Lab notes on a small designed binder for a ubiquitin-like modifier

The target was a small ubiquitin-related modifier (SUMO) from Lophotrochozoa; the chain used here may be one domain of it. Proteins of this family are attached to other proteins and recruit partners, often through a groove between a strand and a helix.

Target sequence: MTDKETKDVKPNTDHVNLRVSNQDGSSVTFKIKKHASLKKLMNAYCAREGIDMNAVKFRFDGVPLNPEDTAADLNMEDDDTIDVFQNQTGGGLVEAC

The site lay along that strand and helix. The strand ran from Thr29 to Lys33, with Phe30 as a greasy patch and Lys31 and Lys33 adding positive charge. The helix supplied Lys39, Lys40, Asn43, Ala44, Ala47 and Arg48, and the loop after it supplied Gly50, Ile51 and Asp52. It was therefore a site of small hydrophobic surfaces ringed by basic side chains.

The binder was a minibinder of 86 residues, built mostly from helices.

Starting design: SLYSLASEYESASMISALSEVPNADMLIKVLDDPDMGFSEYNLSIILLNFLRRNPQQIRELEARARAAKNPKVRRAFLEALREIRQ

A model of the two together, with the target as the first chain:
Amino acid sequence: MTDKETKDVKPNTDHVNLRVSNQDGSSVTFKIKKHASLKKLMNAYCAREGIDMNAVKFRFDGVPLNPEDTAADLNMEDDDTIDVFQNQTGGGLVEAC
Amino acid sequence: SLYSLASEYESASMISALSEVPNADMLIKVLDDPDMGFSEYNLSIILLNFLRRNPQQIRELEARARAAKNPKVRRAFLEALREIRQ
């Protein structure tokens, strides 16, 4: 029995392609292991941009990412986008609680 | 292609991104980080690309590579330097 591509067969590879985009329109694509921490991606991106990792926040679908998160933890799929925002470090309070 | 098949926690896109790091100090800090898990071969490619883009930083890159805690970084630097000089 030969099935078409309509089966629920996502590439069950160890890797995922993720785009990292900032608000200036710059983007970089990384291929990483789904179960590897996103720390590698974050470090590589920040080094490329010449910025301190502590100066930015990474978000997926508006949710903050932690360095220990993995693409698998957050159910990321190929060609998903991680957004990078400048971190506000003064005081740490959100104005609208 | 190399972009699709560079799978050992070093993708072609990651190598390309790290080849664009703007200065030697930041580059060595990332490459020396054991959590990044770079192979000696991929380290040499990244360092070679940096040297080709930033020949004016060769002395600083050498000093930083010599000070790196991971000896693979120093060996990869020497290989990249050999490639430049051939």

In the starting model, the binder's Ser11 and Ser13 hydrogen-bonded to the backbone of the target strand. Met14, Ala17 and Leu18, on the binder's second helix, covered Phe30 and Ala44. Glu20 paired with Arg48, and Asp35 with Lys39. Val21, Pro22, Met26 and Val30 lined the far end, near Ala47, Gly50 and Ile51. No binding was measured at any point: the structures and the effects described here all came out of a prediction model. Each round tried one edit on the reference, meaning the best design so far, which at the outset was the starting design.

Round 1 tried Ser13→Met. Ser13 sat on the binder's second helix, where its side chain hydrogen-bonded to the backbone of the target's Thr29 and Lys31 and rested on Phe30. The Ser13→Met variant's engagement with the target was predicted to fade, so the reference stayed as it was. The model did not place Met13 reliably enough for its contacts to be read. A likely reason is that methionine has no polar group with which to replace the serine's hydrogen bonds to the strand.

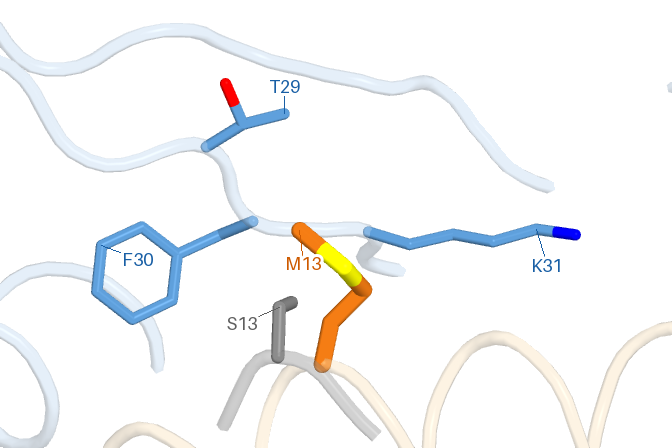
Close-up of Ser13→Met, with the old side chain in gray, the new one in orange and the target's Thr29, Phe30 and Lys31 in blue. Only one of the repeated predictions is pictured each time, with dashes for its possible hydrogen bonds; only those that persist from model to model count as bonds in the text.

Round 2 tried Ser7→Asp. Ser7, on the binder's first helix, only grazed the target's Lys33. Versus the reference, Ser7→Asp was predicted to bind better, and it was carried forward. Asp7 showed no lasting contact of its own in this model, so the contacts did not explain the gain. One possibility is that a negative charge suits the neighbourhood of Lys33 even without a settled pairing.

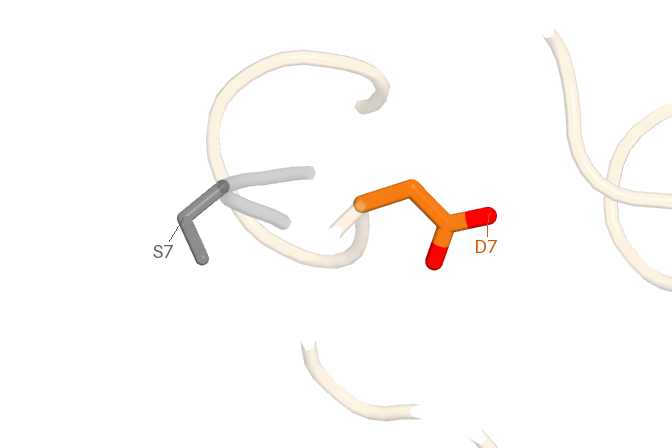
Close-up of Ser7→Asp, with the old binder laid onto the new pose; no target residue is close enough to be drawn.

Round 3 tried Glu10→Asp. Glu10 sat in the loop before the second helix and lay against the target's His15 and Lys33. If the binder took on Glu10→Asp, its engagement with the target was expected to be preserved, about level with the reference, and the edit was not kept. Asp10 hydrogen-bonded to the backbone of Ile32 and Lys33 and touched Ile32, while the binder's Asp7 now formed a salt bridge with Lys33. Both residues carry the same negative charge, which may be why the shorter one served about as well.

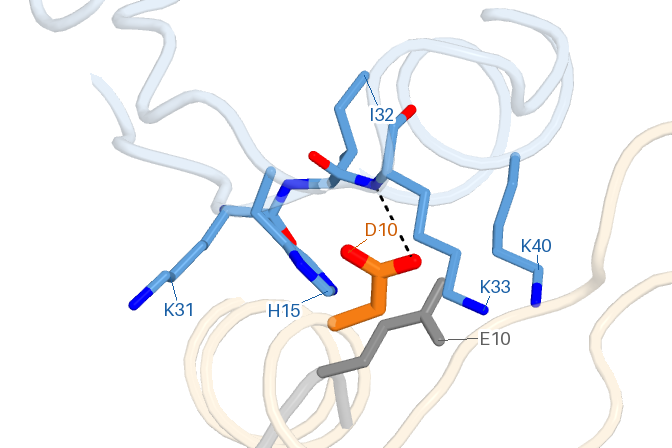
Close-up of Glu10→Asp, with the target's His15, Lys31, Ile32, Lys33 and Lys40.

Round 4 tried Met26→Phe. Met26, on the binder's third helix, covered the target's Gly50 and Ile51. Once Met26→Phe was introduced, the modelled interaction between binder and target persisted essentially unaltered, and the reference kept its methionine. Phe26 held both contacts and added Ala47. Both side chains are large and hydrophobic, so they probably fill this spot in similar ways, and the extra contact brought no clear predicted gain.

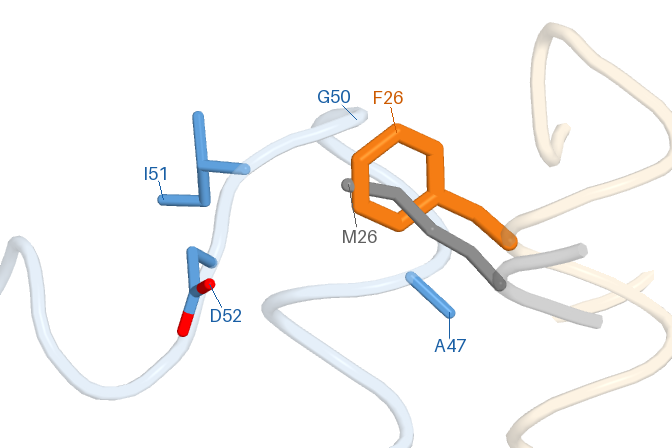
Close-up of Met26→Phe, with the target's Ala47, Gly50, Ile51 and Asp52.

Round 5 tried Ala17→Gly. Ala17 lay in the middle of the second helix, its methyl group against the target's Phe30. When it came to Ala17→Gly, predicted binding to the target got much worse, and the edit was dropped. The model gave no trustworthy position for the new residue. Glycine removes the methyl group that met Phe30 and also tends to loosen a helix; either could have contributed.

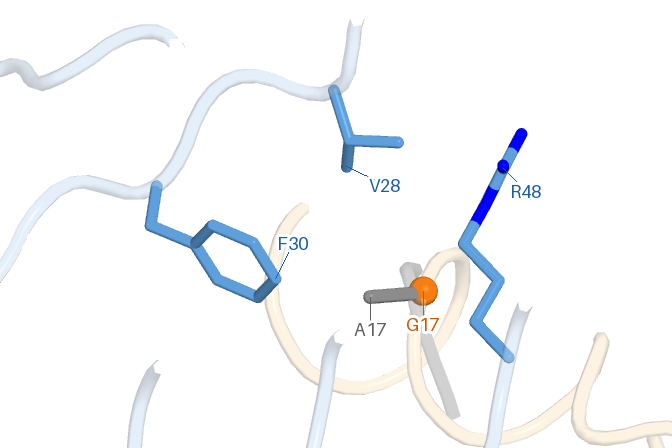
Close-up of Ala17→Gly, with the variant laid onto the earlier design's pose, and the target's Val28, Phe30 and Arg48.

Round 6 tried Ala17→Ser at the same position, where the reference still had alanine against Phe30. When introduced into this binder, Ala17→Ser was predicted to impair binding to the target, and alanine stayed. Here too the placement was too uncertain to read contacts from. Serine is close to alanine in size but adds a hydroxyl, which may be poorly suited to a place beside an aromatic ring.

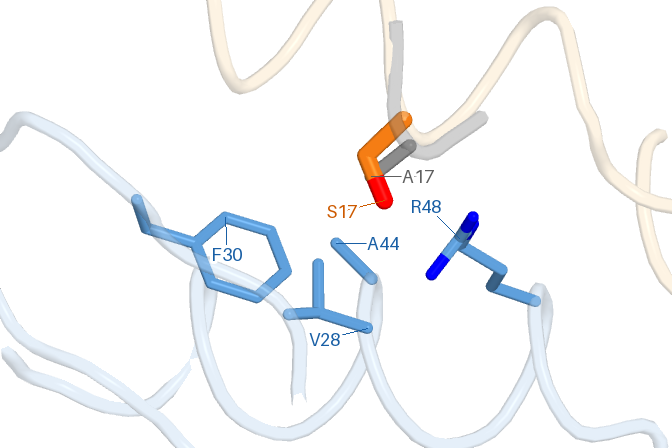
Close-up of Ala17→Ser, with the target's Val28, Phe30, Ala44 and Arg48.

Round 7 tried Asp33→Leu. Asp33, in the loop after the third helix, formed a salt bridge with the target's Lys39. The Asp33→Leu variant's engagement with the target was predicted to remain steady, and the reference did not change. Leu33 gave up the charge pairing and lay against Asn43 instead. The new contact may roughly have made up for the lost one.

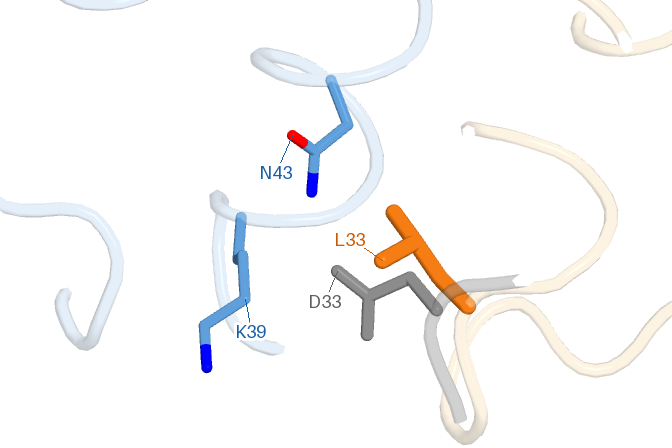
Close-up of Asp33→Leu, with the target's Lys39 and Asn43.

Round 8 tried Val21→Ala. Val21 sat in the loop just after the second helix, against the target's Ala47. Versus the reference, Val21→Ala was predicted to bind far better, and it was carried forward alongside Asp7. Ala21 still touched Ala47, and the neighbouring Pro22 now reached Glu49. Those contacts alone hardly account for so large an effect. The smaller side chain may simply fit more easily where the two chains come close.

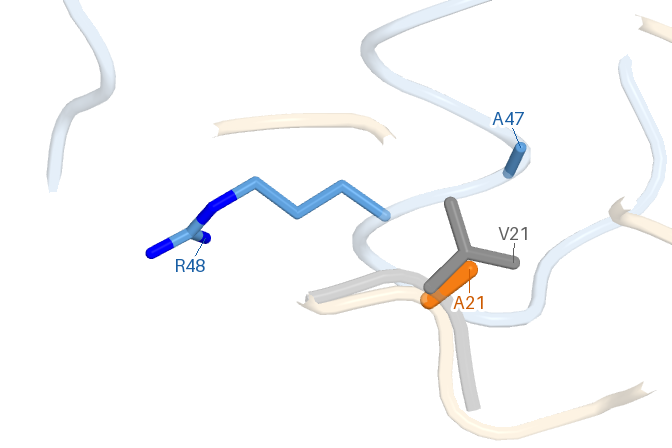
Close-up of Val21→Ala, with the target's Ala47 and Arg48.

Round 9 tried Leu18→Ile. Leu18, on the second helix, covered the target's Ala44. If the binder took on Leu18→Ile, its engagement with the target was expected to be impaired, and leucine was retained. Ile18 still met Ala44, and the binder's Asp33 gained a hydrogen bond to Asn43, so the contact list did not explain the loss. Isoleucine has the same size and greasiness but a different shape, branching next to the backbone, and that may fit less well here.

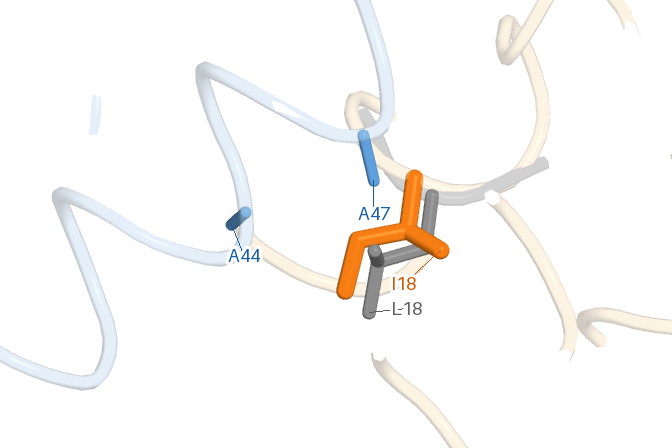
Close-up of Leu18→Ile, with the target's Ala44 and Ala47.

Round 10 tried Ala17→Leu. In the current reference, Ala17 touched both Phe30 and Arg48 of the target. Once Ala17→Leu was introduced, the predicted interaction between binder and target weakened greatly, and the edit was set aside. Leu17 kept both contacts and added Val28, but the binder's Ser13 no longer rested on Phe30. The longer side chain may have been too bulky for the space, costing more than its added contact returned.

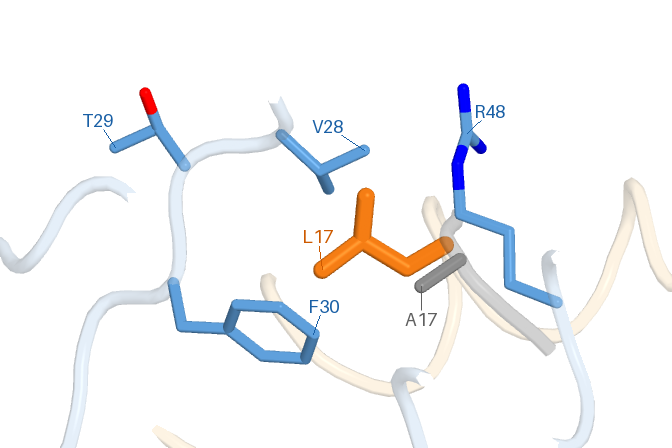
Close-up of Ala17→Leu, with the target's Val28, Thr29, Phe30 and Arg48.

Round 11 tried Glu20→Lys. Glu20, near the end of the second helix, lay along the target's Arg48 and formed a salt bridge with it. When it came to Glu20→Lys, predicted binding got much worse, and glutamate stayed. Lys20 still lay against Arg48, but now with its positive charge close to another. The likely reason is that an attraction was exchanged for a repulsion.

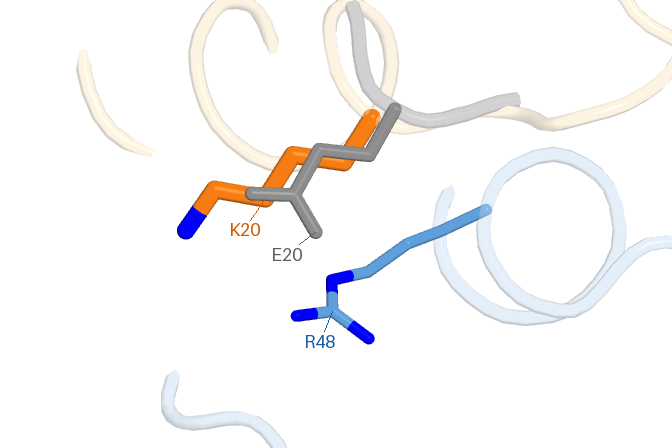
Close-up of Glu20→Lys, with the target's Arg48.

Round 12 tried Asn42→Asp. Asn42, on the binder's fourth helix, had no lasting contact with the target. When introduced into this binder, Asn42→Asp was predicted to improve binding to the target, and it joined the reference. Asp42 did not touch the target either. Elsewhere, the side chain of Ser11 hydrogen-bonded to the backbone of Lys31, the backbone of Met36 hydrogen-bonded to Lys40, and Glu20 lost its packing on Arg48. The contacts do not show how the edit led to these changes; a added negative charge facing a largely basic site may help from a distance.

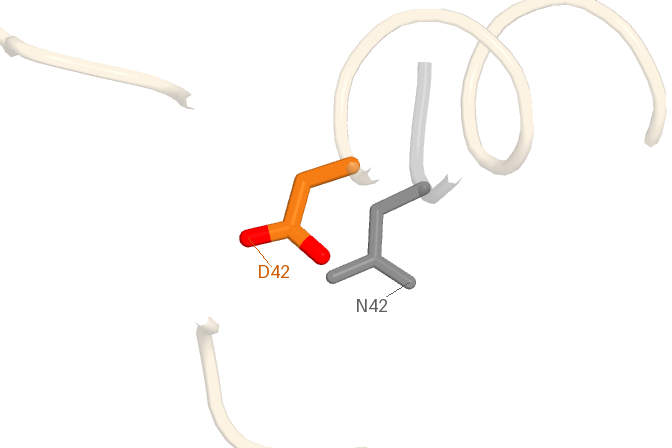
Close-up of Asn42→Asp; no target residue is close enough to be drawn.

Round 13 tried Glu20→Trp. Glu20 still held its salt bridge with the target's Arg48. The Glu20→Trp variant's engagement with the target was predicted to fade sharply, and the edit was not kept. Trp20 lay against Arg48 without a charge to offer it. Tyr9 gained contact with Lys31, Glu10 with Ile32, and the backbone of Ala17 hydrogen-bonded to Arg48, but Ser11 lost its bond to the Lys31 backbone and Ala21 its contact with Ala47. Losing the opposite charge beside Arg48 probably mattered.

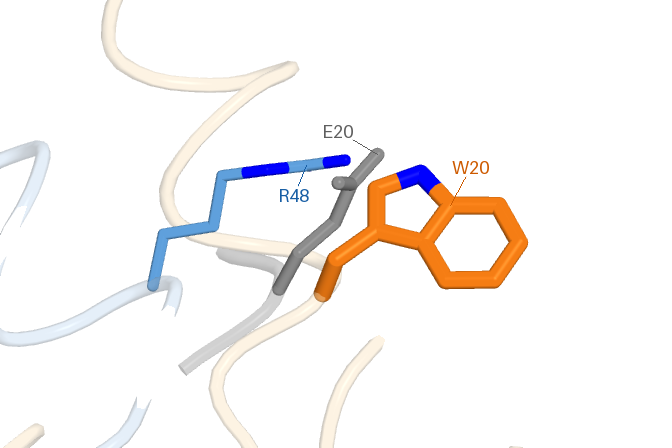
Close-up of Glu20→Trp, with the target's Arg48.

Round 14 tried Pro22→Asn. Pro22, in the loop after the second helix, covered the target's Arg48 and Gly50. Versus the reference, Pro22→Asn was predicted to bind far worse, and proline stayed. Asn22 only skimmed Arg48. The binder also lost the Glu10 salt bridge with Lys40, the Ser11 bond to the Lys31 backbone and the Ala21 contact with Ala47; new contacts from Ala6 to His15, and from Tyr9 and Ser13 to Lys31, did not make up for this. Asparagine is more polar and less rigid than proline, which may have unsettled the loop.

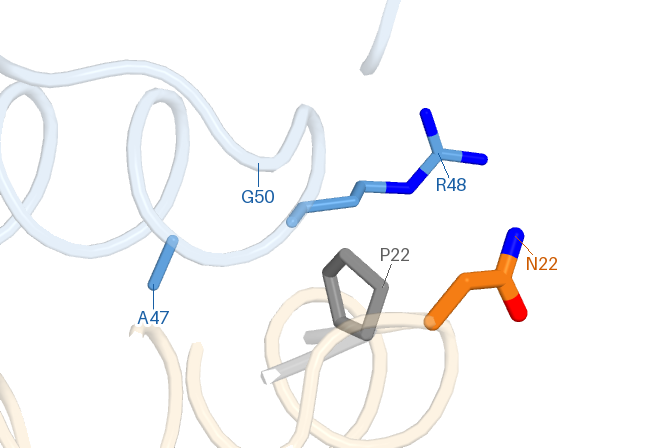
Close-up of Pro22→Asn, with the target's Ala47, Arg48 and Gly50.

Round 15 tried Leu18→Tyr. Leu18 was still packed against the target's Ala44. If the binder took on Leu18→Tyr, its engagement with the target was expected to be greatly impaired, and leucine held its place. Yet Tyr18 gained contacts: it hydrogen-bonded to the backbone of Lys40 and touched both Ala44 and Ala47, while Met14 and Ala17 also met Ala44. The contact list therefore does not explain the loss. Tyrosine's extra bulk may have strained the fit.

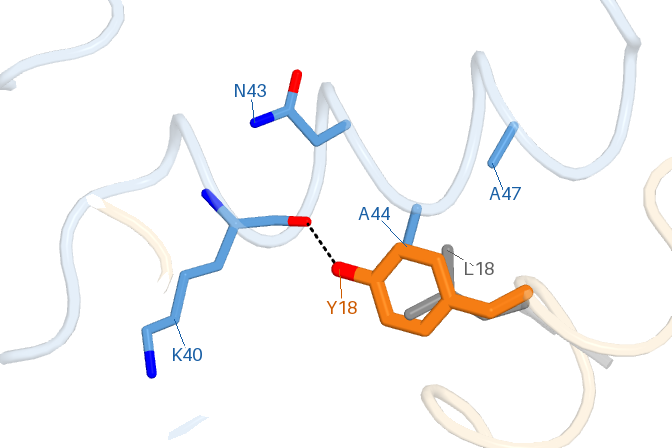
Close-up of Leu18→Tyr, with the target's Lys40, Asn43, Ala44 and Ala47.

Round 16 tried Ser13→Val. Ser13 hydrogen-bonded to the backbone of the target's Lys31. Once Ser13→Val was introduced, the predicted interaction between binder and target weakened greatly, and serine stayed. Val13 lay against Phe30 but could not replace the hydrogen bond. Met14 gained Ala44 and Val30 gained Ala47, while the Glu10 salt bridge with Lys40, the Ser11 bond to the Lys31 backbone and the Ala21 contact with Ala47 all went. As with methionine, the missing polar group is a plausible cause.

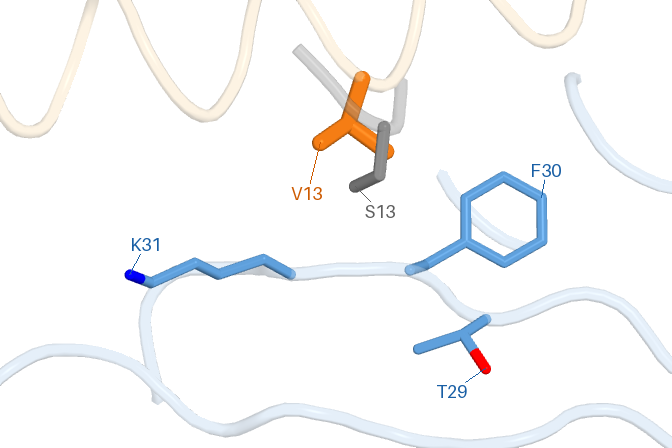
Close-up of Ser13→Val, with the target's Thr29, Phe30 and Lys31.

Round 17 tried Asp35→Leu. Asp35, in the loop after the third helix, lay against the target's Lys39 and formed a salt bridge with it. When it came to Asp35→Leu, predicted binding to the target got worse, and aspartate was kept. Leu35 touched Lys39 and Lys40. Glu20 and Val30 gained contacts with Arg48 and Ala47, but Asp33 lost its salt bridge with Lys39, Ser11 its bond to the Lys31 backbone and Ala21 its contact with Ala47. An uncharged side chain probably suits this pair of lysines less well.

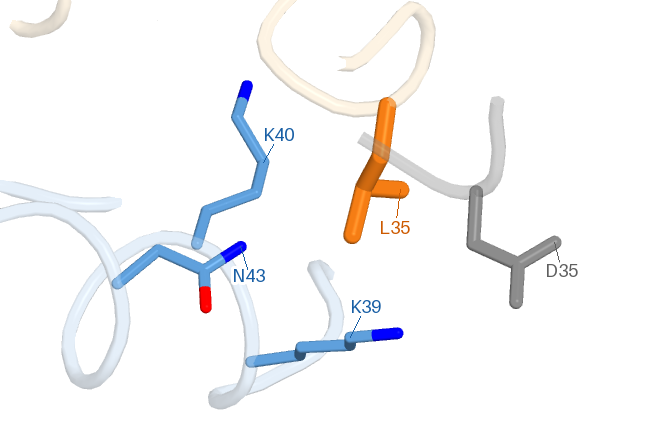
Close-up of Asp35→Leu, with the target's Lys39, Lys40 and Asn43.

The best design overall was the reference left by round 12, the starting design with Ser7→Asp/Val21→Ala/Asn42→Asp. It was predicted to bind far better than the start, with Val21→Ala the largest single step.

Final design: SLYSLADEYESASMISALSEAPNADMLIKVLDDPDMGFSEYDLSIILLNFLRRNPQQIRELEARARAAKNPKVRRAFLEALREIRQ

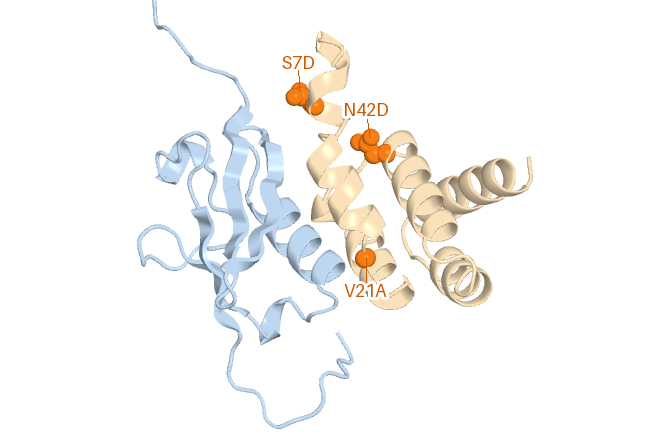
The whole final complex, with the target in pale blue, the binder in pale orange and the side chains that differ from the start as orange spheres.

Taken together, the predictions favored a binder that is small and hydrophobic where it meets the target's helix and strand, and acidic around the edge. Position 13 called for serine, whose side chain can hydrogen-bond to the strand backbone; methionine and valine both fared worse. Position 17, beside Phe30 and Arg48, favored alanine over glycine, serine and leucine, so neither trimming, adding polarity nor adding bulk helped. Position 18 favored leucine against Ala44; isoleucine and tyrosine kept that contact and still lost ground. At position 21, next to Ala47, alanine was much preferred to valine, and at position 22 proline to asparagine.

Charge was the other theme. Glutamate at position 20 suited Arg48, where lysine and tryptophan did not, and aspartate at position 35 suited Lys39 better than leucine. Aspartate at positions 7 and 42 also helped. In the final model Asp7 paired with Lys33, but Asp42 had no contact to explain its benefit. Some places were more forgiving: position 10 accepted glutamate or aspartate, position 26 methionine or phenylalanine, and position 33 aspartate or leucine, though these were tested in earlier references and might behave differently in the final one.

What to avoid, by these predictions, is positive charge facing Arg48, bulk at positions 17 and 18, and the loss of polar groups that reach the strand. Counting contacts was a poor guide, since several edits gained some and were still predicted to bind worse.